Scientist: The target is a type II toxin-antitoxin system RelE/ParE family toxin from Pseudomonadota.

Target sequence: MTRSVEFKPAAQGDIAVAFAWYEAQRTGLGAEFLRAIATARDQLAHSADRYPVTRGVFRWIKLRRFPYALHFDIVADGVRVHACLHFRQSPTRWPGA

Starting minibinder: MIHIKLALVSRDGEPIAFQDADDRVYRLDPDRLTPRLARIHRALRRAQRRHGGRLLFDVEVEV

A model of the two together, with the target as the first chain:
């Protein structure tokens, strides 16, 4: 079963900020970050329920090779990604805090 | 017809990067757009204006 994956505006902003930061570190690193985002989106579309609930209704998936996680919940027939946060960011920024 | 899996758009609505069907990621530098990239850039800008947001998924572009 394949689920739709919706990135909420806050998550889209998080990703854009991280992209800009990685591009500032090295040209092309932001592109690698976007590839990790696309891979994670595909994983959520196919296997979101394999990631356990950690706070309230929220779950997270770690991006490959980057210290970021997509924070999401599962609704009826879809996945809603609420944030893309660095693991070292304050827990108060996580959904459900 | 080119399938774009993912595109990132700036706060101003400017497309800045995209991933094609072969998982290659391209940066869109407005100062260095080839004719093909310029068509993709315009299509992504139209898609962003239609759907909103900073991330676009599954955009089809005529070449």
């Amino acid at each position: 079963m394949t689920r739709s994956v919706e990135f909420k505006p806050a998550a889209q902003g998080d990703i854009a900020v991280a992209f800009a930061w990685y591009e500032a570190q090295r040209t092309g690193l932001g592109a690698e970050f976007l590839r990790a985002i696309a891979t994670a989106r595909d994983q959520l579309a196919h296997s979101a329920d394999r990631y356990p609930v950690t706070r309230g209704v929220f779950r997270w998936i770690k991006l490959r090779r980057f210290p970021y996680a997509l924070h999401f919940d599962i609704v009826a027939d879809g996945v809603r990604v609420h944030a893309c946060l660095h693991f070292r960011q304050s827990p108060t920024r996580w959904p459900g805090a | 017809m080119i399938h774009i899996k993912l595109a990132l758009v700036s706060r101003d609505g400017e497309p800045i990067a995209f991933q094609d069907a072969d998982d290659r990621v391209y940066r869109l530098d407005p100062d260095r757009l080839t004719p093909r990239l310029a068509r993709i850039h315009r299509a992504l800008r139209r898609a962003q204006r239609r759907h909103g947001g900073r991330l676009l998924f599954d955009v089809e572009v005529e070449v």

All structures and binding effects here are computed estimates, untested by experiment.

The binder's Leu55 rests against the target's Phe7, Gln12 and Ile15, with a backbone hydrogen bond to Gln12. Would L55I hurt the binder's grip?

Colleague: No, predicted binding holds about steady, so the starting design remains the parent. Isoleucine keeps the Gln12 and Ile15 interactions, which may be enough. The Phe7 contact goes, as do binder Lys5's salt bridge to target Asp42 and binder Leu8's contact with target Leu34.

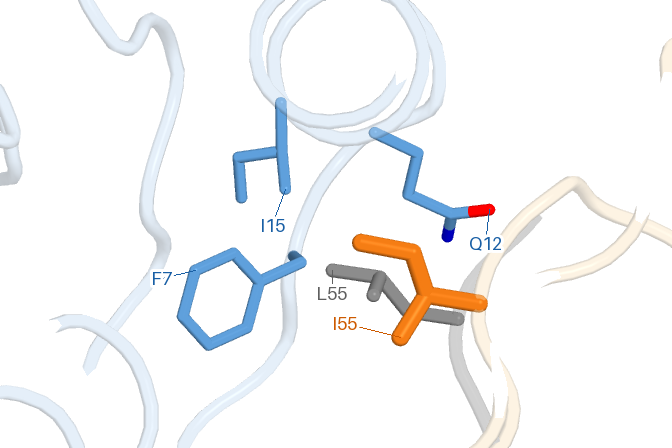
L55I is shown with the old side chain gray, the new one orange, and target Phe7, Gln12 and Ile15 blue. Only one of the repeated predictions is pictured each time, with dashes for its possible hydrogen bonds; the discussion ignores those that don't recur across predictions.

Scientist: Take that same leucine along with binder Arg24, which only grazes target Arg35. Does binding survive R24K and L55N intact?

Colleague: No, it is predicted to weaken, and the parent stays. The mutant has no reliable placement on the target. Polar asparagine may suit the greasy Phe7 and Ile15 poorly, but the changes cannot be judged separately.

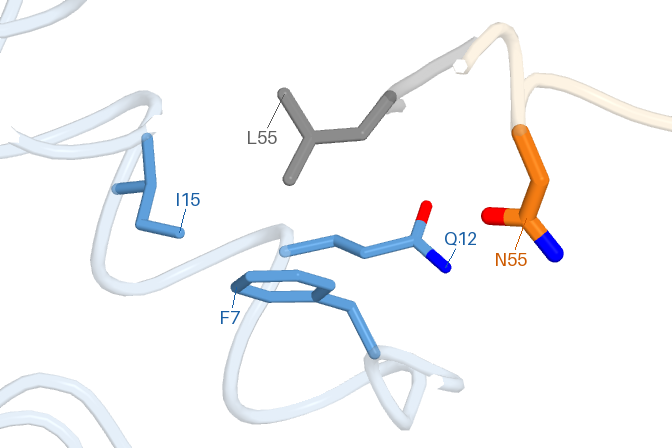
L55N is shown near target Phe7, Gln12 and Ile15, with the mutant laid onto the parent's pose.

Scientist: Binder Val9, in the first strand, and Gln48, in the helix, make no lasting target contact. What do you predict for engagement if V9F and Q48M accompany L55I?

Colleague: Probably much stronger engagement in the model, and this mutant becomes the parent. Ile55 holds target Gln12 and Ile15, neither Phe9 nor Met48 settles against the target, and the binder's Lys5 salt bridge is lost. Since L55I alone is about neutral, the added pair seems to matter, perhaps by supporting the binder's fold. The contacts don't explain the gain.

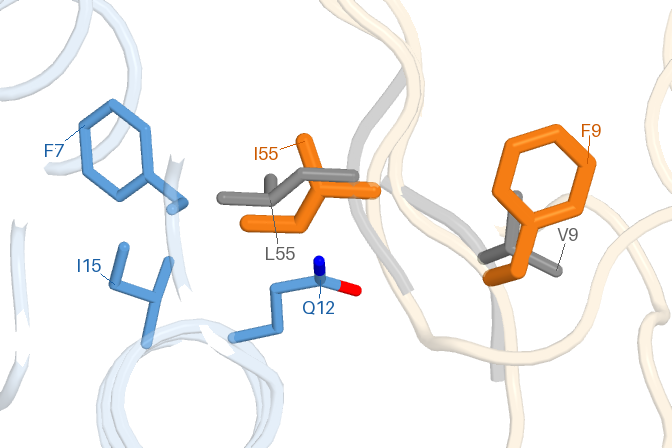
L55I and V9F are shown with target Phe7, Gln12 and Ile15.

Scientist: In this parent, Asp23 just brushes target Arg35, and the binder's helical His41 has no steady target partner. Is D23G with H41Y an improvement?

Colleague: Yes, a predicted improvement, and both changes carry forward. Gly23 still only brushes Arg35, and Tyr41 stays off the interface. Binder Lys5 regains target Asp42, while binder Val25 loses target Arg35. The benefit may be indirect, and neither change can take sole credit.

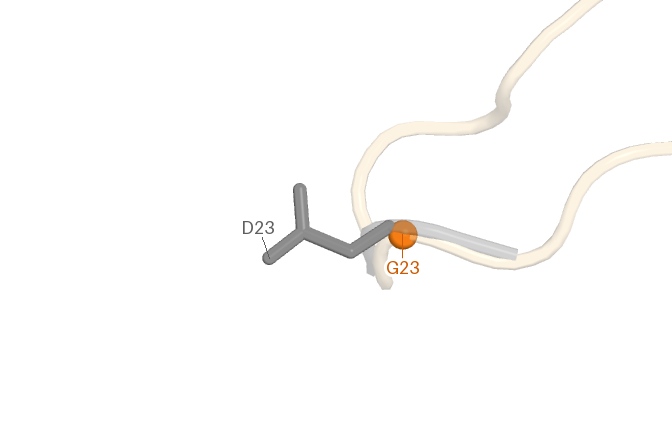
D23G is shown, with no target residue close enough to draw.

Scientist: The binder's loop residue Arg54 lies against target Gln12 and makes a backbone hydrogen bond to it. Would R54Y outcompete the parent?

Colleague: No, it is predicted to lose by a wide margin. Tyrosine keeps both interactions and also touches target Gly13, so the contacts offer no clear reason. Arginine's charge or flexibility may matter in this loop.

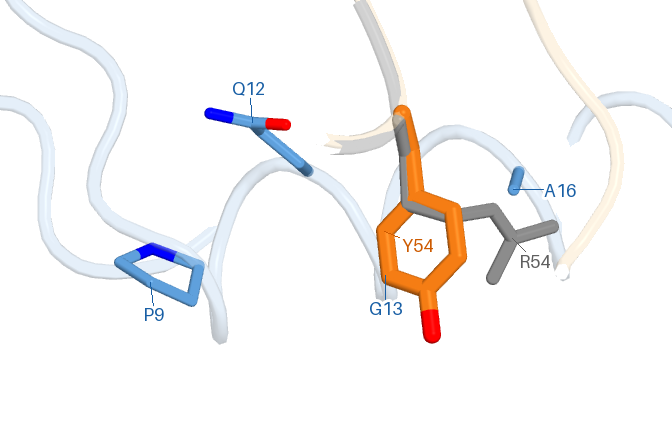
R54Y is shown beside target Pro9, Gln12, Gly13 and Ala16.

Scientist: Asp58, in the binder's fourth strand, forms a salt bridge with target Arg41. What happens to affinity with D58E?

Colleague: Predicted affinity holds about steady, and the parent stays. Glutamate preserves the bridge, but its longer side chain brings negative charge near target Asp42, which may offset any benefit of the extra reach.

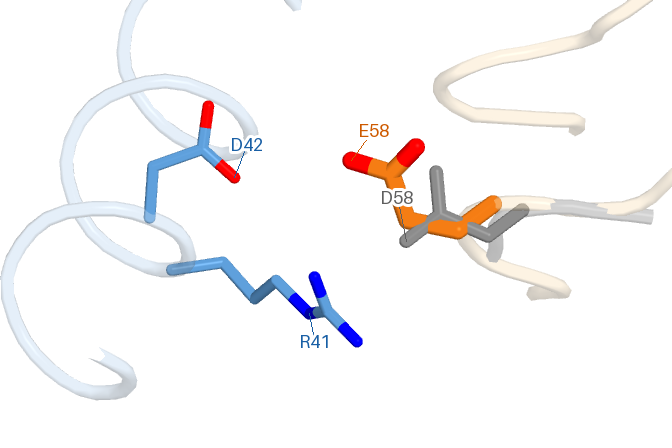
D58E is shown with target Arg41 and Asp42.

Scientist: Binder Leu8 meets target Ala16, Phe19 and Leu34, while binder Phe57 meets target Phe7, Ile37 and Arg41. Would L8R with F57L hurt the grip?

Colleague: Yes, predicted binding weakens greatly, and no dependable bound arrangement emerges. Arginine would put a charge on a nonpolar patch, where shedding water is costly, and leucine offers less surface than a phenyl ring. Either could be responsible.

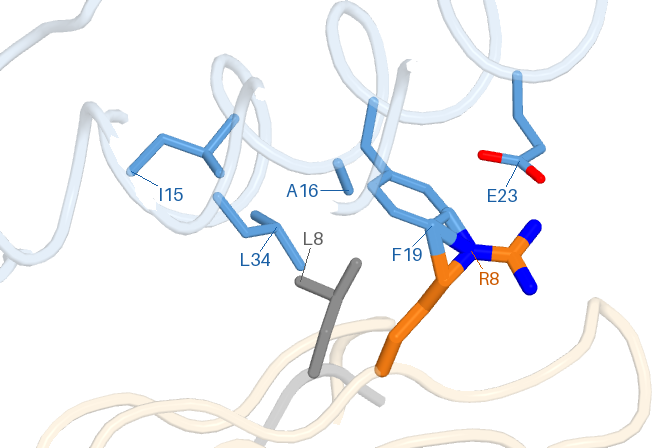
L8R is shown with target Ile15, Ala16, Phe19, Glu23 and Leu34.

Scientist: Consider Phe57 again, together with binder Lys5, which pairs with target Asp42. Does binding survive K5A and F57H intact?

Colleague: No, it weakens sharply in the prediction. Alanine gives up the salt bridge. Histidine lies against target Arg41 and hydrogen-bonds to it and to the backbone of target Val5, but leaves Phe7 and Ile37. Those polar bonds may be a poor trade for hydrophobic contact, though K5A could share the blame.

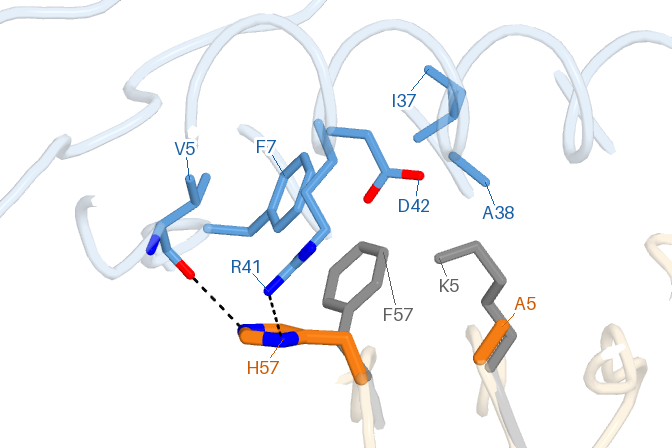
F57H and K5A are shown with target Val5, Phe7, Ile37, Ala38, Arg41 and Asp42.

Scientist: Leu6, in the binder's first strand, nestles against Leu34 and Ile37 on a target helix. Predict the consequence of L6Y.

Colleague: I expect much weaker engagement. Tyrosine keeps Leu34, swaps Ile37 for target Ala38, and hydrogen-bonds to the backbone of target Arg35. The bulky ring probably fits this helix surface less well than leucine, despite the added bond.

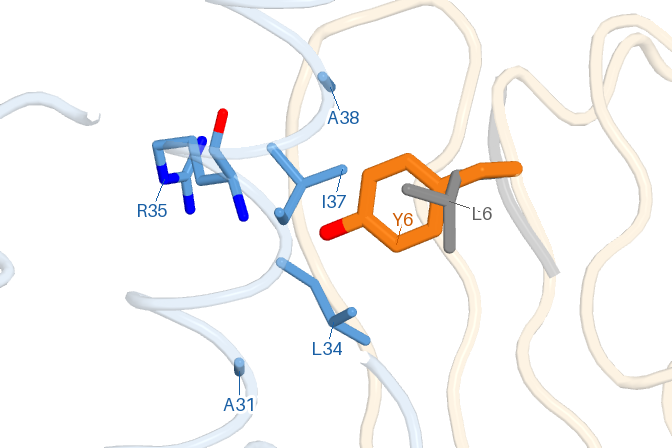
L6Y is shown against target Ala31, Leu34, Arg35, Ile37 and Ala38.

Scientist: Val25, in the binder's third strand, touches target Ala31. Does V25L, combined with L6F at the leucine we just discussed, improve binding?

Colleague: No, it is a large predicted regression. Leu25 keeps Ala31 and reaches target Arg35, while Phe6 trades target Ile37 for Ala38, just as tyrosine does. That resemblance suggests rings fit poorly at position 6, although V25L may contribute.

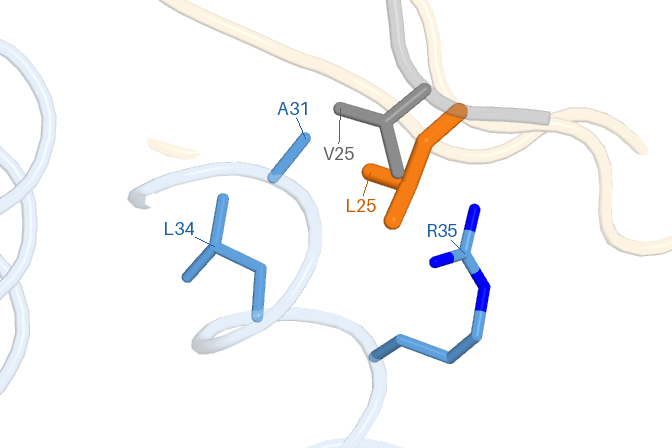
V25L is shown with target Ala31, Leu34 and Arg35.

Scientist: The parent's Ile55 sits against target Gln12 and Ile15, with the backbone hydrogen bond to Gln12. Would I55K outcompete it?

Colleague: No, the prediction has it losing. Lys55 holds no steady contact, and the binder appears to shift: its Leu8, Ile16 and Val25 pick up target Ile15, Ala16 and Leu34, respectively. A charged side chain probably cannot replace the nonpolar contact at position 55.

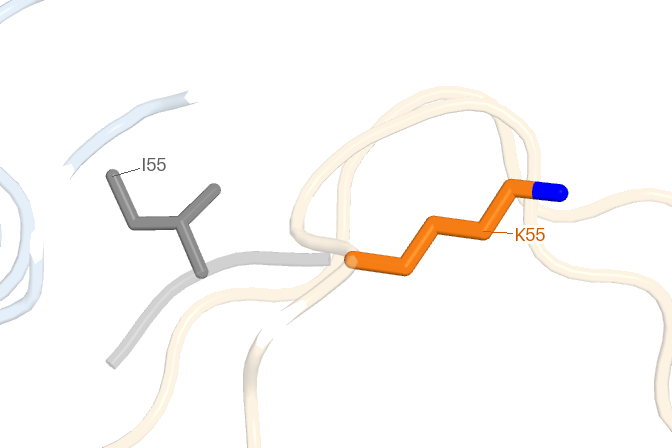
I55K is shown with the parent laid onto the new pose and no target residue close enough to draw.

Scientist: Back in the binder's first strand, Leu8 contacts target Ala16, Phe19 and Leu34. What happens to affinity with L8M?

Colleague: Computed affinity falls. Methionine keeps Ala16 and Leu34 and reaches target Ile15, but loses Phe19. Being hydrophobic seems insufficient here, and a branched side chain may sit better against that ring.

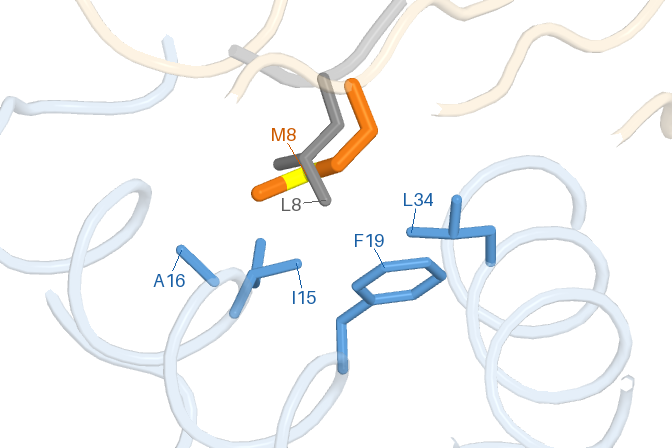
L8M is shown among target Ile15, Ala16, Phe19 and Leu34.

Scientist: Would I55P, replacing the isoleucine that holds target Gln12 and Ile15, hurt the grip?

Colleague: Yes, modeled binding is far weaker. Proline keeps neither partner. Binder Leu6 also loses target Ile37, though binder Leu8 gains Ile15. Proline lacks a backbone amide hydrogen and tends to distort strands, which could explain the missing hydrogen bond to Gln12.

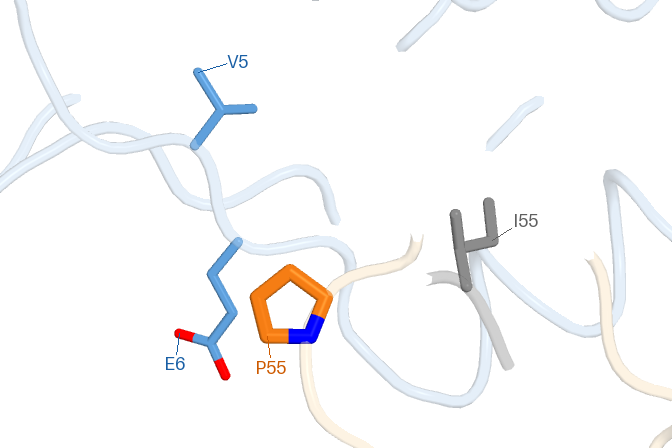
I55P is shown near target Val5 and Glu6, with the parent laid onto the new pose.

Scientist: Binder Leu6 touches target Leu34 and Ile37, and binder Arg54 leans on target Gln12. Does binding come through L6I and R54K intact?

Colleague: No, the predicted loss is large. Ile6 keeps both partners and adds target Ala38, and binder Val25 gains target Arg35. Lys54 retains the backbone hydrogen bond but no longer lies against Gln12. Side-chain shape may matter at either site, since charge and hydrophobic character are preserved.

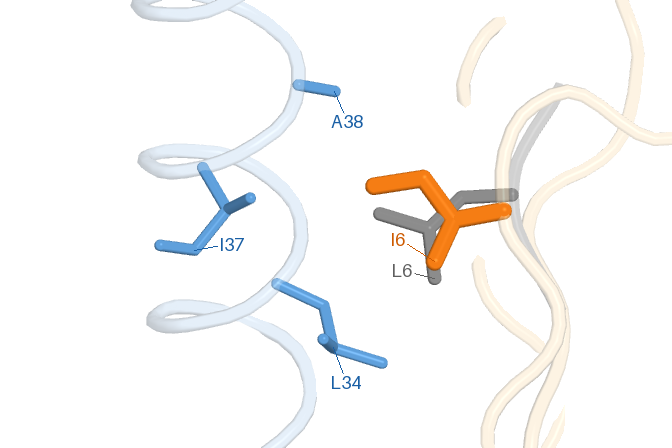
L6I is shown with target Leu34, Ile37 and Ala38.

Scientist: What consequence do you predict for I55T, again at the binder's contact with target Gln12 and Ile15?

Colleague: Probably far weaker engagement, by the model. Threonine keeps the Gln12 interactions but loses Ile15. It branches like isoleucine yet is smaller and more polar, suggesting that the backbone hydrogen bond needs hydrophobic contact alongside it.

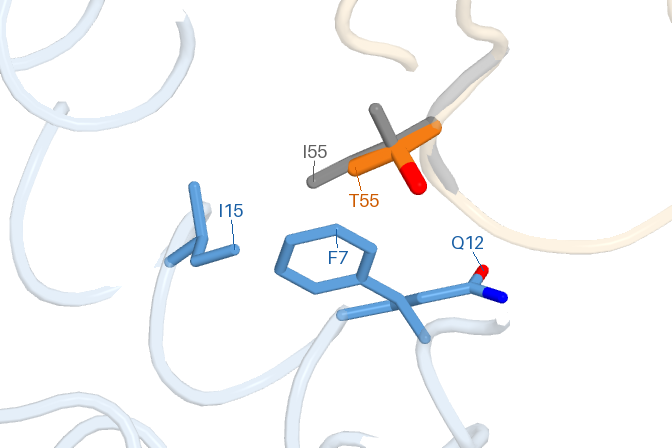
I55T is shown beside target Phe7, Gln12 and Ile15.

Scientist: Leu56 and Val61, in the binder's fourth strand, have no persistent target contact. Does L56R with V61I represent an improvement?

Colleague: No, a predicted regression. Neither new residue engages the target, so the contacts leave this unexplained. One or both may disturb the strand that presents the binder's Ile55 and Phe57.

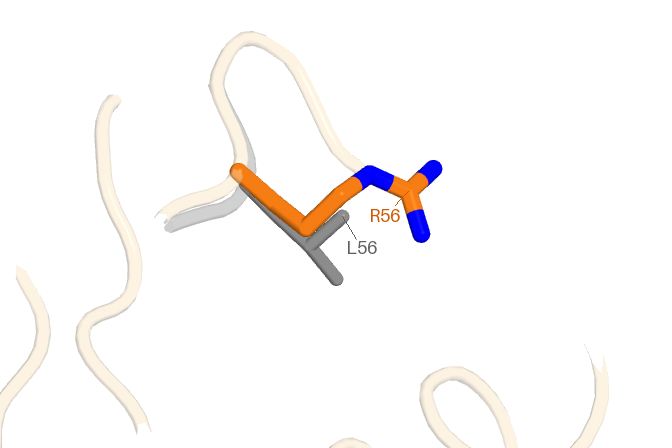
L56R is shown, with no target residue near enough to draw.

Scientist: Binder Arg54 and Ile55 hold target Gln12, Ile55 also meets target Ile15, and binder Asp58 pairs with target Arg41. Would a mutant with R54W, I55L and D58K outcompete the parent?

Colleague: No, it is expected to lose badly, and its position on the target is uncertain. Leucine is tolerated at 55 in the starting design, so suspicion falls more on the others: lysine could repel Arg41, and tryptophan, like tyrosine, may suit the loop poorly.

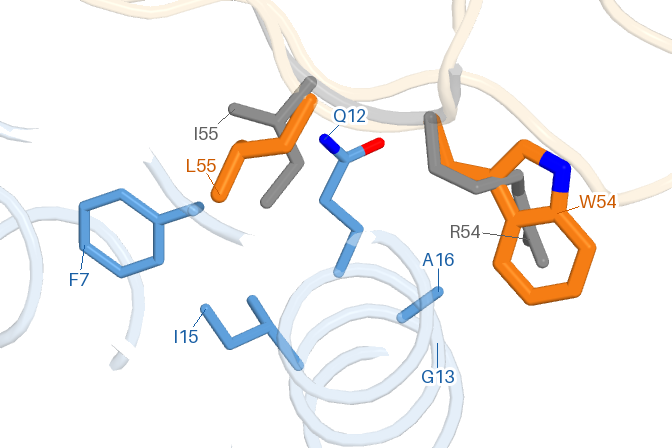
I55L and R54W are shown with target Phe7, Gln12, Gly13, Ile15 and Ala16.

Scientist: Gln19, in the binder's second strand, only skims target Arg35 and Ala38. What happens to affinity with Q19M?

Colleague: Predicted affinity rises, and this mutant becomes the parent. Methionine settles against target Leu34, Arg35 and Ala38. Its flexible, nonpolar chain probably covers that helix better than a polar amide, even though binder Leu6 loses target Ile37 and binder Leu8 loses Leu34.

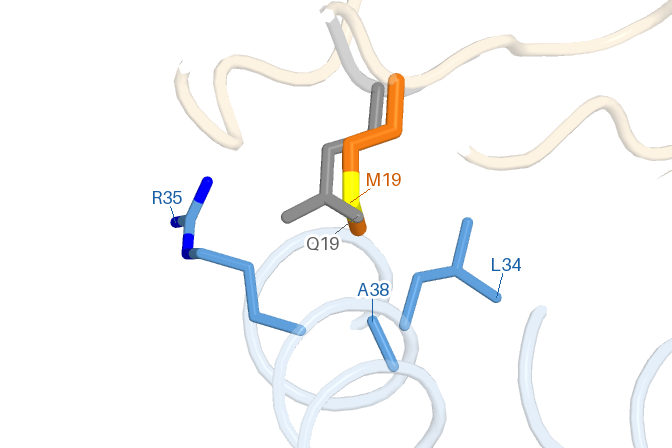
Q19M is shown against target Leu34, Arg35 and Ala38.

Scientist: Binder Leu8 now touches target Ala16 and Phe19, while binder Arg24 has no steady target partner. Would L8I with R24Q hurt the grip?

Colleague: No, predicted binding is about level, so the parent stays. Ile8 keeps both partners and adds target Ile15 and Leu34. Gln24 grazes target Arg35, and binder Arg54 gains Ala16. Retaining Phe19 may be why isoleucine is tolerated, but the extra contacts bring no evident gain.

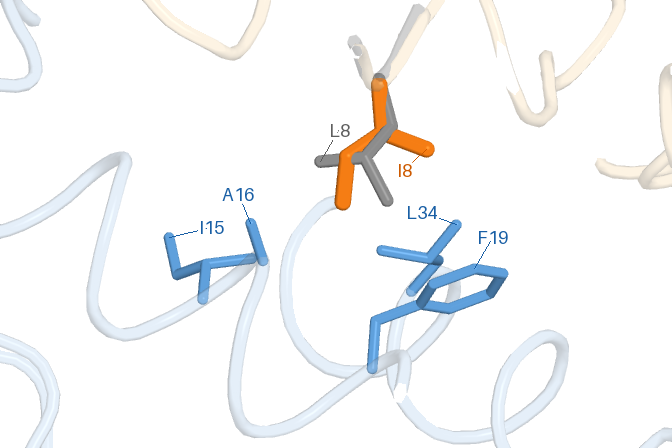
L8I is shown among target Ile15, Ala16, Phe19 and Leu34.

Scientist: Which design is best overall?

Colleague: The one carrying V9F, Q19M, D23G, H41Y, Q48M and L55I. It is predicted to bind far better than the start, with a confidently modeled interface.

Its sequence: MIHIKLALFSRDGEPIAFMDADGRVYRLDPDRLTPRLARIYRALRRAMRRHGGRILFDVEVEV

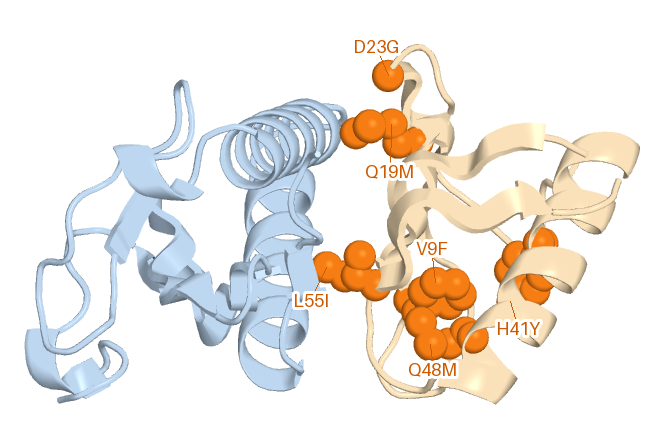
The final complex is shown with the target pale blue, the binder pale orange, and side chains that differ from the start as orange spheres.

Scientist: What does this target want from a binder?

Colleague: The predictions favor strands that lay nonpolar side chains across the target's helices. That means leucine at binder position 6 against target Leu34, a branched aliphatic residue at 8 against Ala16 and Phe19, and methionine at 19 across Leu34, Arg35 and Ala38. They also favor isoleucine or leucine at 55 against target Gln12 and Ile15, and keeping phenylalanine at 57 against Phe7 and Arg41. Binder Ile16 and Val25 extend this surface to target Phe19 and Ala31.

Around it, the favored design keeps arginine at 54, backbone hydrogen bonds from 54 and 55 to target Gln12, an acidic residue at 58 facing target Arg41, and binder Arg27 paired with target Glu23.

The predictions discourage aromatic rings at 6 or 54, methionine at 8, and polar residues or proline at 55. Positive charge at 8 or 58 and replacements for Phe57 also look risky, though they appear only in combined changes. Positions away from the interface deserve attention too, and extra contacts alone do not ensure stronger predicted binding.